# A nanobody against dihydrodipicolinate reductase from Rhodobacterales

The nanobody covers a patch of beta strands and adjoining loops on dihydrodipicolinate reductase from Rhodobacterales, a surface where small and aliphatic side chains lie among charged ones. The target sequence may be just one domain of the protein. All structures and changes in binding described here come from computation, not experiment.

Target sequence: MSDKLIWQRINNVGMFCEQITGKHLTSGGLEFVIYPDGRISGTADGQKFSGSWVWRDGFFCRKAELEGKDLGVDCEVIEISNDQMRYTRDKGMGDSAVVEIGKSVPG

Starting nanobody: QVQLVESGGGLVQAGGSLRLSCAASGFDIRYFTMAWYRQAPGKEREWVAAINPDGSSTKYADSVKGRFTISRDNAKNTVYLQMNSLKPEDTAVYYCYVNRYIGYWGQGTQVTVSA

This is the structural model for those sequences.
């Protein structure tokens, strides 16, 4: 197991779509897909997770909802290392979290 | 159910040390930044320290730099705050925090530092 990861920032929507969209993303209780058409869908702790995104000025900007509850808007720095994606909230100034990048989903 | 349970607080003399633990259940902390906050009576809750998912990056409030150390043991699903060189102004309830898709707070553990 590597005890040190090398993270590369995704700087444009083309790379983001090539590396991330359409793939199953998971982390402890979250399972979702970010679609190239601007949708986000999945589950968070068994509850329906949905949203939308745009790429803006080098950031992944998303609006999300959990079972009708507004989770707000955030613009995030996106980085990749091996089969993991790290997202850092508040345009890179906030908390970070990691998801595993899985297989492409049909549709 | 997501739960964060802090422990290890207590009464300590100035200059002493305490180690706080935050045991998480209902989710796997290895995917998330974990943080400690504290709140003294009559004051707003303030951020103390944070540690990124793999533990490779830590950040501290200026008031605790060099005295406090945040760490994590992902295999035990636990985060720690080692507090050294304690001062009376460190007296507060200390809270564990995670922002998954919403923020989750622990119940807190009291730290009291006597002069």
């Amino acid at each position: 197991m590597s005890d040190k990861l090398i993270w590369q920032r995704i700087n444009n929507v083309g790379m983001f779509c090539e590396q991330i969209t359409g793939k199953h993303l998971t982390s402890g209780g979250l399972e979702f897909v970010i679609y190239p058409d601007g949708r986000i869908s999945g589950t968070a702790d068994g509850q329906k997770f949905s949203g939308s995104w745009v790429w803006r000025d080098g950031f992944f900007c998303r609006k999300a909802e959990l079972e009708g509850k507004d989770l707000g808007v955030d613009c995030e720095v996106i980085e990749i290392s091996n089969d993991q994606m790290r997202y850092t909230r508040d345009k890179g100034m906030g908390d970070s979290a990691v998801v595993e990048i899985g297989k492409s989903v049909p549709g | 159910q997501v739960q964060l349970v802090e422990s290890g607080g207590g009464l300590v003399q100035a200059g002493g040390s305490l180690r706080l633990s935050c045991a998480a259940s209902g989710f796997d902390i290895r995917y998330f930044t974990m943080a400690w906050y504290r709140q003294a009576p009559g004051k707003e809750r303030e951020w103390v320290a944070a540690i990124n998912p793999d533990g490779s990056s830590t950040k501290y409030a200026d008031s605790v730099k060099g005295r406090f150390t945040i760490s994590r043991d992902n295999a035990k699903n636990t985060v720690y705050l080692q507090m050294n060189s304690l001062k009376p102004e460190d007296t507060a309830v200390y809270y564990c925090y995670v922002n998954r898709y919403i923020g989750y707070w622990g119940q807190g553990t009291q730290v009291t530092v006597s002069a």

Residues are numbered sequentially along each chain, not by an antibody scheme. In the starting model, CDR1 runs alongside the target strand from Asp95 to Glu100, CDR2 meets the same strand, and CDR3 reaches toward target Leu30, Asp45 and Arg89. Each variant makes one swap in the parent, meaning the best design so far, and is compared with it.

1. With arginine in place of Tyr101 in CDR3, predicted affinity falls steeply. The tyrosine lies against target Leu30, Ala44, Asp45 and Leu66 and hydrogen-bonds to Asp45, whereas the variant cannot be placed reliably on the target. Arginine could in principle pair with the aspartate, but the patch is largely nonpolar and probably suits an aromatic ring better.

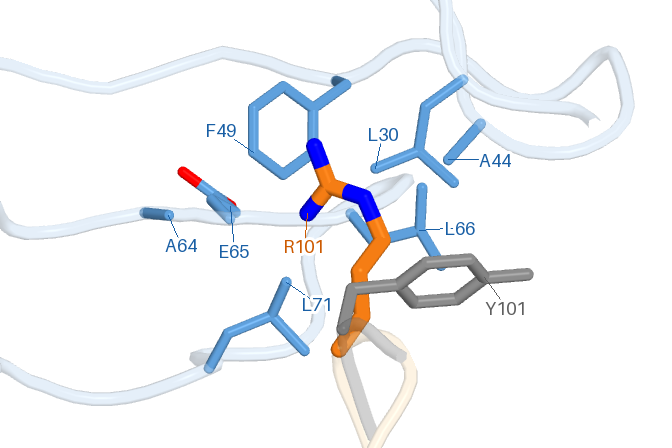
Arginine in place of Tyr101, overlaid on the parent's pose near target Leu30, Ala44, Phe49, Leu66 and Leu71, with the old side chain gray, the new one orange and target residues blue. Here and below, any dashes link polar atoms that lie close in one sampled model; the text counts only contacts that most of the models share.

2. Leucine in place of Tyr31 in CDR1 is computed to be strongly unfavorable. Tyr31 rests on target Ser27, Gly28 and Glu100, and its backbone hydrogen-bonds to that of Val98. With leucine, no dependable binding mode emerges. A glycine leaves room for a flat ring to approach the main chain, and a shorter, branched side chain may cover that surface poorly.

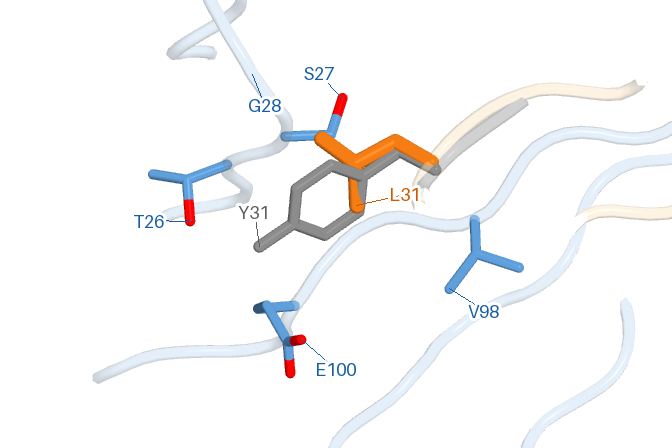
Leucine in place of Tyr31, overlaid on the parent's pose beside target Ser27, Gly28, Val98 and Glu100.

3. Asparagine in place of Thr33 in CDR1 underperforms badly in silico. The threonine contacts target Asp95 and hydrogen-bonds with Ser96, including a backbone pairing like that between beta strands. The variant's position on the target is uncertain. Asparagine is less inclined than threonine to form a strand, which may unsettle this pairing.

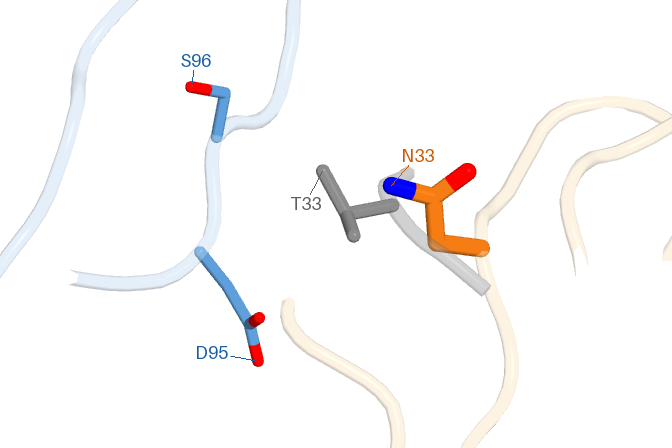
Asparagine in place of Thr33, with target Asp95 and Ser96.

4. Histidine in place of Pro53 in CDR2 comes out ahead in the prediction. Proline touches target Ala97 and Val98, while histidine keeps only Val98, so the contacts do not explain the gain. The imidazole may fit the valine better, or the loop may relax without proline's constraint. This variant becomes the parent.

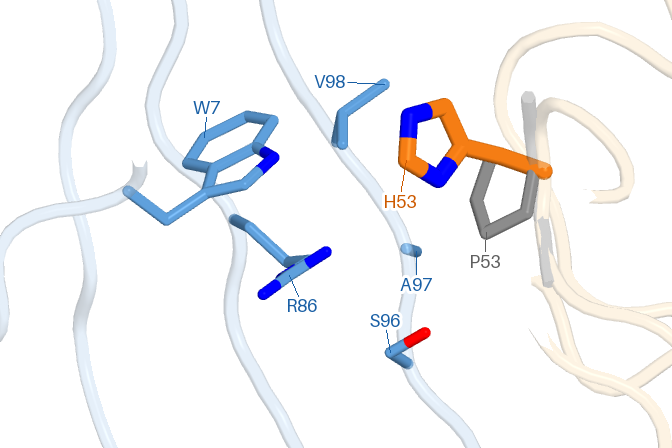
Histidine in place of Pro53, with target Trp7, Arg86, Ser96, Ala97 and Val98.

5. The modelled interface deteriorates sharply with histidine in place of Arg100 in CDR3. The arginine forms a salt bridge with target Asp45 and a hydrogen bond to the backbone of Gly28, while its own backbone bonds to target Arg89. The variant finds no convincing pose. Histidine is shorter and mostly uncharged, so it probably cannot bridge the same partners.

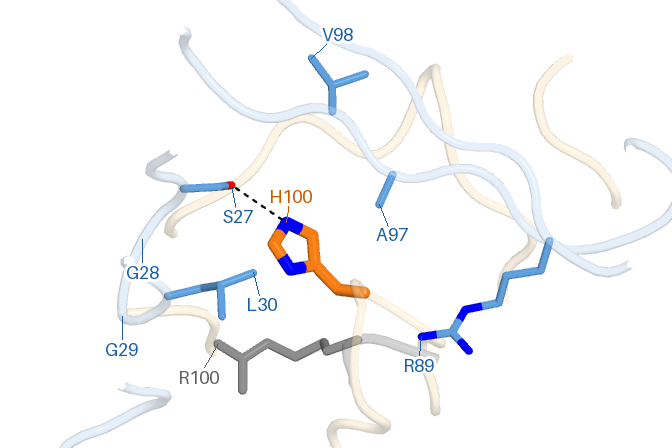
Histidine in place of Arg100, with target Ser27, Gly28, Gly29, Leu30 and Arg89.

6. Glutamate in place of Thr33 raises predicted affinity. It preserves the hydrogen bonds to target Ser96 and the contact with Asp95, and it now lies against Ser96 as well. In CDR3, binder Asn99 also gains contact and a hydrogen bond with Asp95. An acid beside an aspartate is an unlikely pairing, so the benefit plausibly comes from closer fit along the strand rather than from charge. Glu33 joins His53 in the parent.

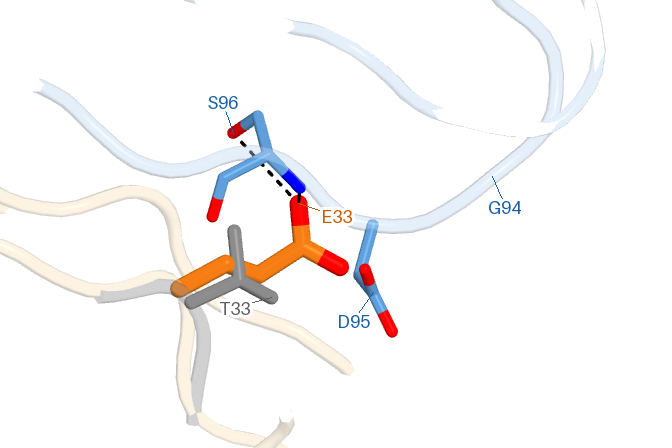
Glutamate in place of Thr33, with target Gly94, Asp95 and Ser96.

7. Putting glutamate in place of Asp54 in CDR2 leaves predicted affinity essentially unchanged. The aspartate has no consistent partner on the target, and the longer glutamate only grazes target Leu5 and Trp7. A carboxylate at the rim probably has little to offer these hydrophobic side chains. The parent keeps Asp54.

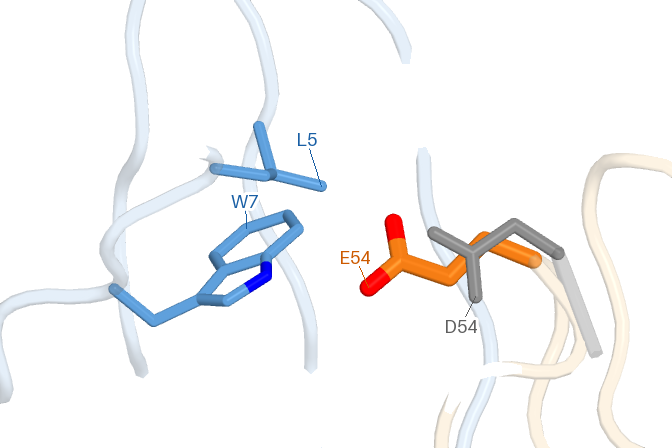
Glutamate in place of Asp54, with target Leu5 and Trp7.

8. Histidine in place of Tyr97, at the base of CDR3, comes out behind in the prediction. Both rings merely brush target Asp95, so the contacts offer no explanation. The tyrosine may matter more for supporting the nanobody's own structure than for touching the target, and it stays.

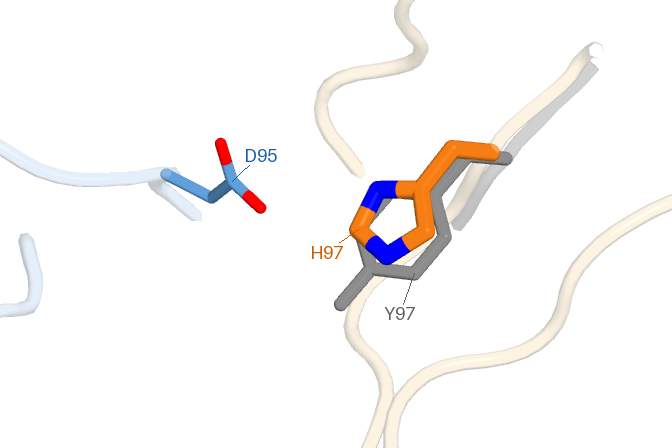
Histidine in place of Tyr97, with target Asp95.

9. Glutamine in place of Tyr31 brings a large fall in predicted affinity. The tyrosine's contacts with target Ser27, Gly28 and Glu100 give way to a complex that cannot be modelled with confidence. Since polar glutamine and nonpolar leucine both fail here, the broad ring seems to count for more than polarity or hydrophobicity alone.

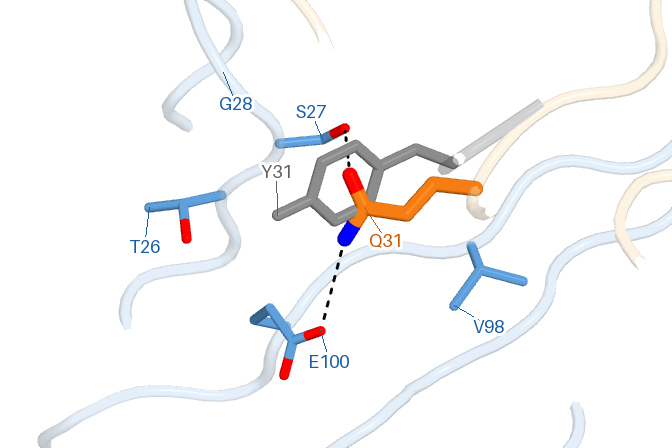
Glutamine in place of Tyr31, with target Ser27, Gly28, Val98 and Glu100.

10. With serine in place of Glu33, the variant falls far behind in the prediction. The hydrogen bonds to target Ser96 survive, but the close packing against Asp95 and Ser96 is gone. Those bonds are evidently not enough. Threonine and glutamate may supply a fit along the strand that serine is too small for, and asparagine's result suggests that shape or backbone preference matters as well as size.

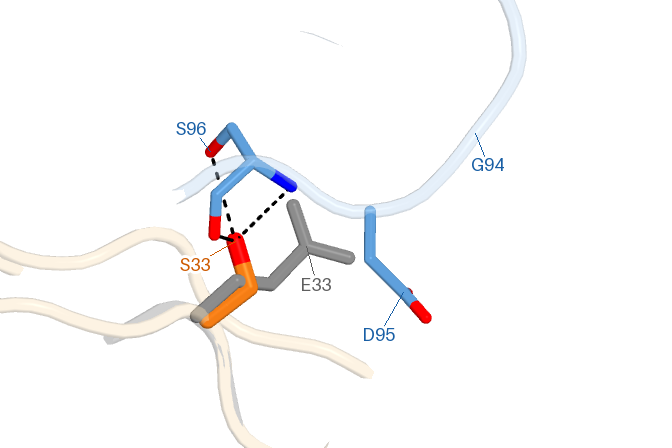
Serine in place of Glu33, with target Gly94, Asp95 and Ser96.

11. Methionine in place of His53 is computed to be unfavorable. It reaches more of the target, adding Arg86 and Ser96 to the Val98 contact, but binder Glu33 loses a hydrogen bond to Ser96. The flexible side chain may intrude on its neighbor's site, so that wider contact comes at the cost of a more useful interaction.

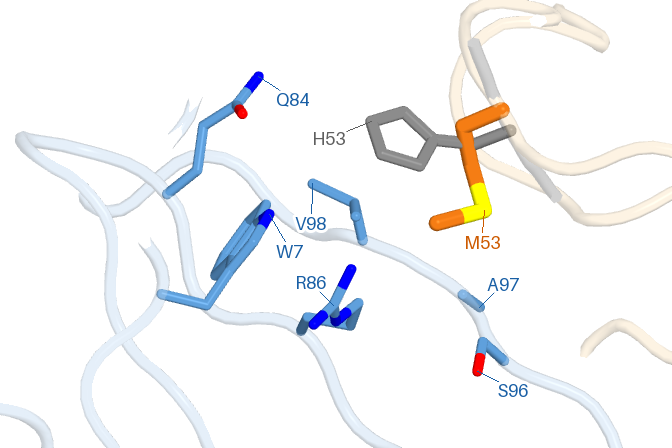
Methionine in place of His53, with target Arg86, Ser96, Ala97 and Val98.

12. Lysine in place of Phe32 in CDR1 makes the modelled interface deteriorate severely. The phenyl ring sits against target Ala97, and with lysine the nanobody has no well-defined placement. The swap probably both removes nonpolar bulk and pushes a charge into a spot poorly suited to one.

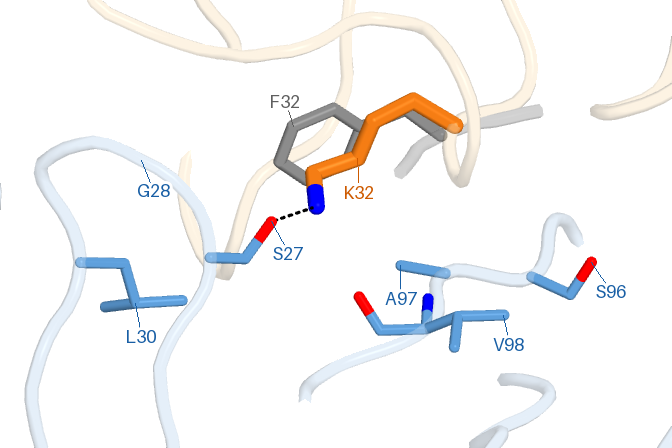
Lysine in place of Phe32, with target Gly28, Leu30, Ser96 and Ala97.

13. Tryptophan in place of Tyr101 performs about as well as the parent in silico. In this parent's model the tyrosine contacts target Leu30 and Ala44, and the indole extends that to Gly29 and Asp45. The patch appears to accept either aromatic ring, in contrast to arginine, without rewarding the extra area. Tyr101 is retained.

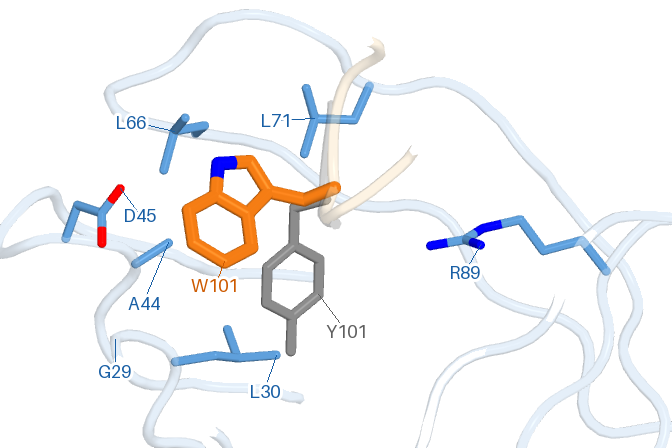
Tryptophan in place of Tyr101, with target Gly29, Leu30, Ala44 and Asp45.

14. The modelled interface improves with aspartate in place of Asn52 in CDR2. Either residue makes only glancing contact with target Arg86, and no salt bridge appears. Longer-range attraction between the new negative charge and the arginine is a reasonable guess, though the contacts do not establish it. The parent now carries Glu33, Asp52 and His53.

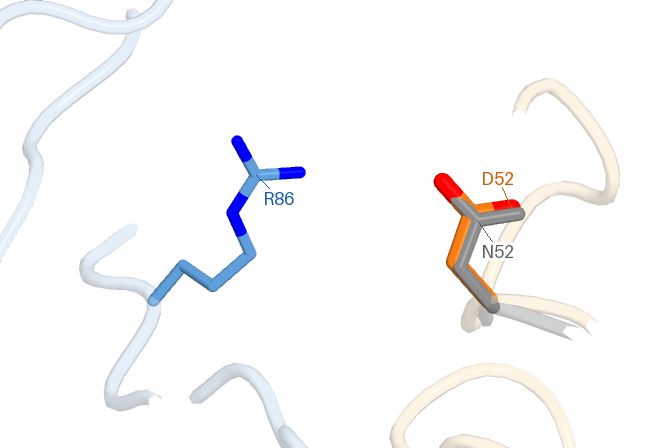
Aspartate in place of Asn52, with target Arg86.

15. Threonine in place of Phe32 underperforms in silico. Firm contact with target Ala97 dwindles to a light touch on Ser96 and Ala97, and the neighboring binder Tyr31 loses its contact with Gly28. This suggests that the phenyl ring both fills space over the alanine and helps position Tyr31.

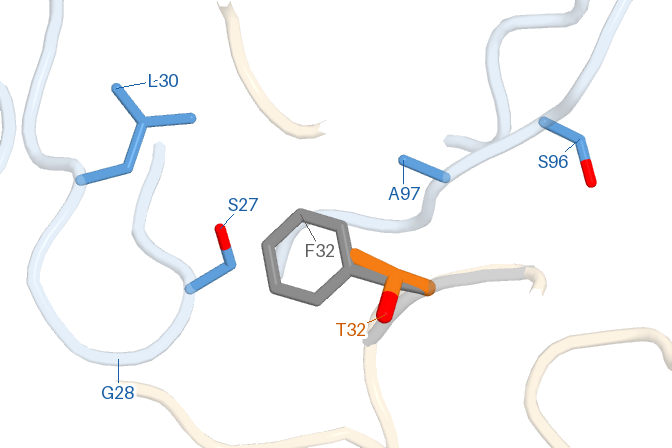
Threonine in place of Phe32, with target Gly28, Leu30, Ser96 and Ala97.

16. Predicted affinity falls with leucine in place of Phe32. Leucine only skims target Ser96 and Ala97, and this time binder Tyr31 loses contact with Glu100. Hydrophobicity alone does not seem to replace the ring's size and shape, although both uncharged substitutes cost less than lysine does.

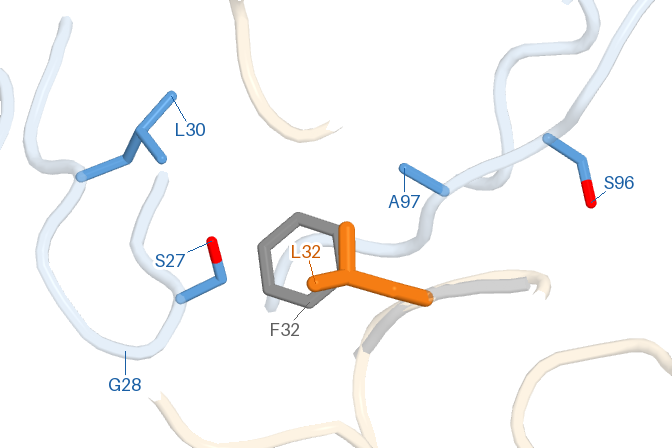
Leucine in place of Phe32, with target Gly28, Leu30, Ser96 and Ala97.

17. Glutamate in place of His53 is computed to be highly unfavorable. The contact with target Val98 disappears, the glutamate finds no lasting partner, and the nanobody adopts a different pose. Proline, histidine and methionine can all lie against the valine, which a carboxylate is ill suited to do. Sitting between binder Asp52 and Asp54, it may also concentrate too much negative charge in the loop.

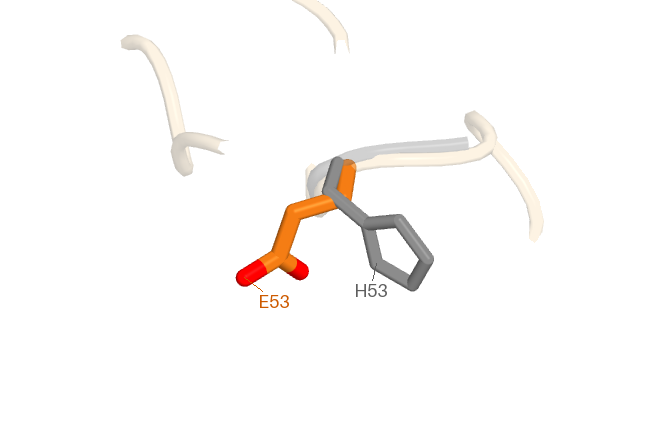
Glutamate in place of His53, with the parent overlaid on the variant's pose and no target residue near enough to be drawn.

18. Histidine in place of Tyr31 comes out far behind in the prediction. It keeps the contact with target Ser27 and the backbone hydrogen bond to Val98, but no longer reaches Gly28 or Glu100. Even an aromatic replacement falls short, which suggests that the site needs tyrosine's full length and breadth.

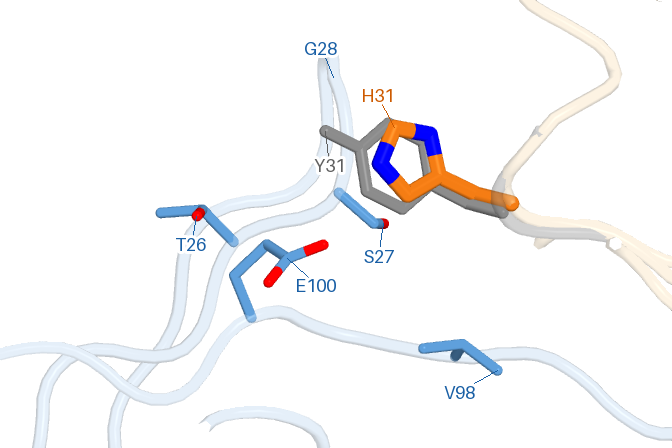
Histidine in place of Tyr31, with target Ser27, Gly28, Val98 and Glu100.

The best design overall is variant 14, with glutamate in place of Thr33, aspartate in place of Asn52 and histidine in place of Pro53. Its interface is modelled with confidence, and its predicted affinity is far above that of the starting nanobody.

Final nanobody: QVQLVESGGGLVQAGGSLRLSCAASGFDIRYFEMAWYRQAPGKEREWVAAIDHDGSSTKYADSVKGRFTISRDNAKNTVYLQMNSLKPEDTAVYYCYVNRYIGYWGQGTQVTVSA

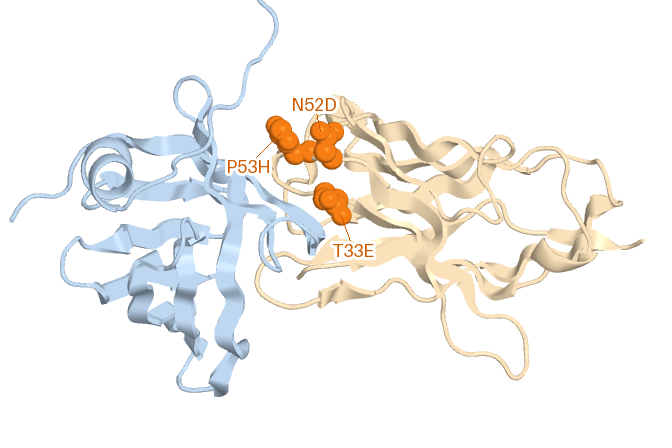
The whole final complex, with the target pale blue, the nanobody pale orange and the changed side chains Glu33, Asp52 and His53 as orange spheres.

For this target, the predictions favor a CDR1 that pairs backbone to backbone with target Ser96 and Val98 and covers the surface around them. That calls for tyrosine at binder position 31, spanning Ser27, Gly28 and Glu100, and phenylalanine at 32, over Ala97. At 33 they favor glutamate, fitted against Asp95 and Ser96, with threonine the runner-up.

In CDR3, the models favor a long, positive arginine at 100 to link target Asp45 and Gly28, and a large aromatic, tyrosine or tryptophan, at 101 over Leu30 and Ala44. Binder Asn99 bonds to target Arg89 and Asp95 but is never varied, and tyrosine is preferred to histidine at 97. In CDR2, the computed preference is for histidine at 53 against Val98 and aspartate at 52 near Arg86, while either acid serves at 54.

The swaps to avoid, by these predictions, are smaller side chains at 31 and 32, serine or asparagine at 33, histidine at 100, and charges on the nonpolar contacts, such as lysine at 32, glutamate at 53 or arginine at 101. Extra contact alone earns no computed gain, and it can come with a loss when a neighbor's hydrogen bond is given up.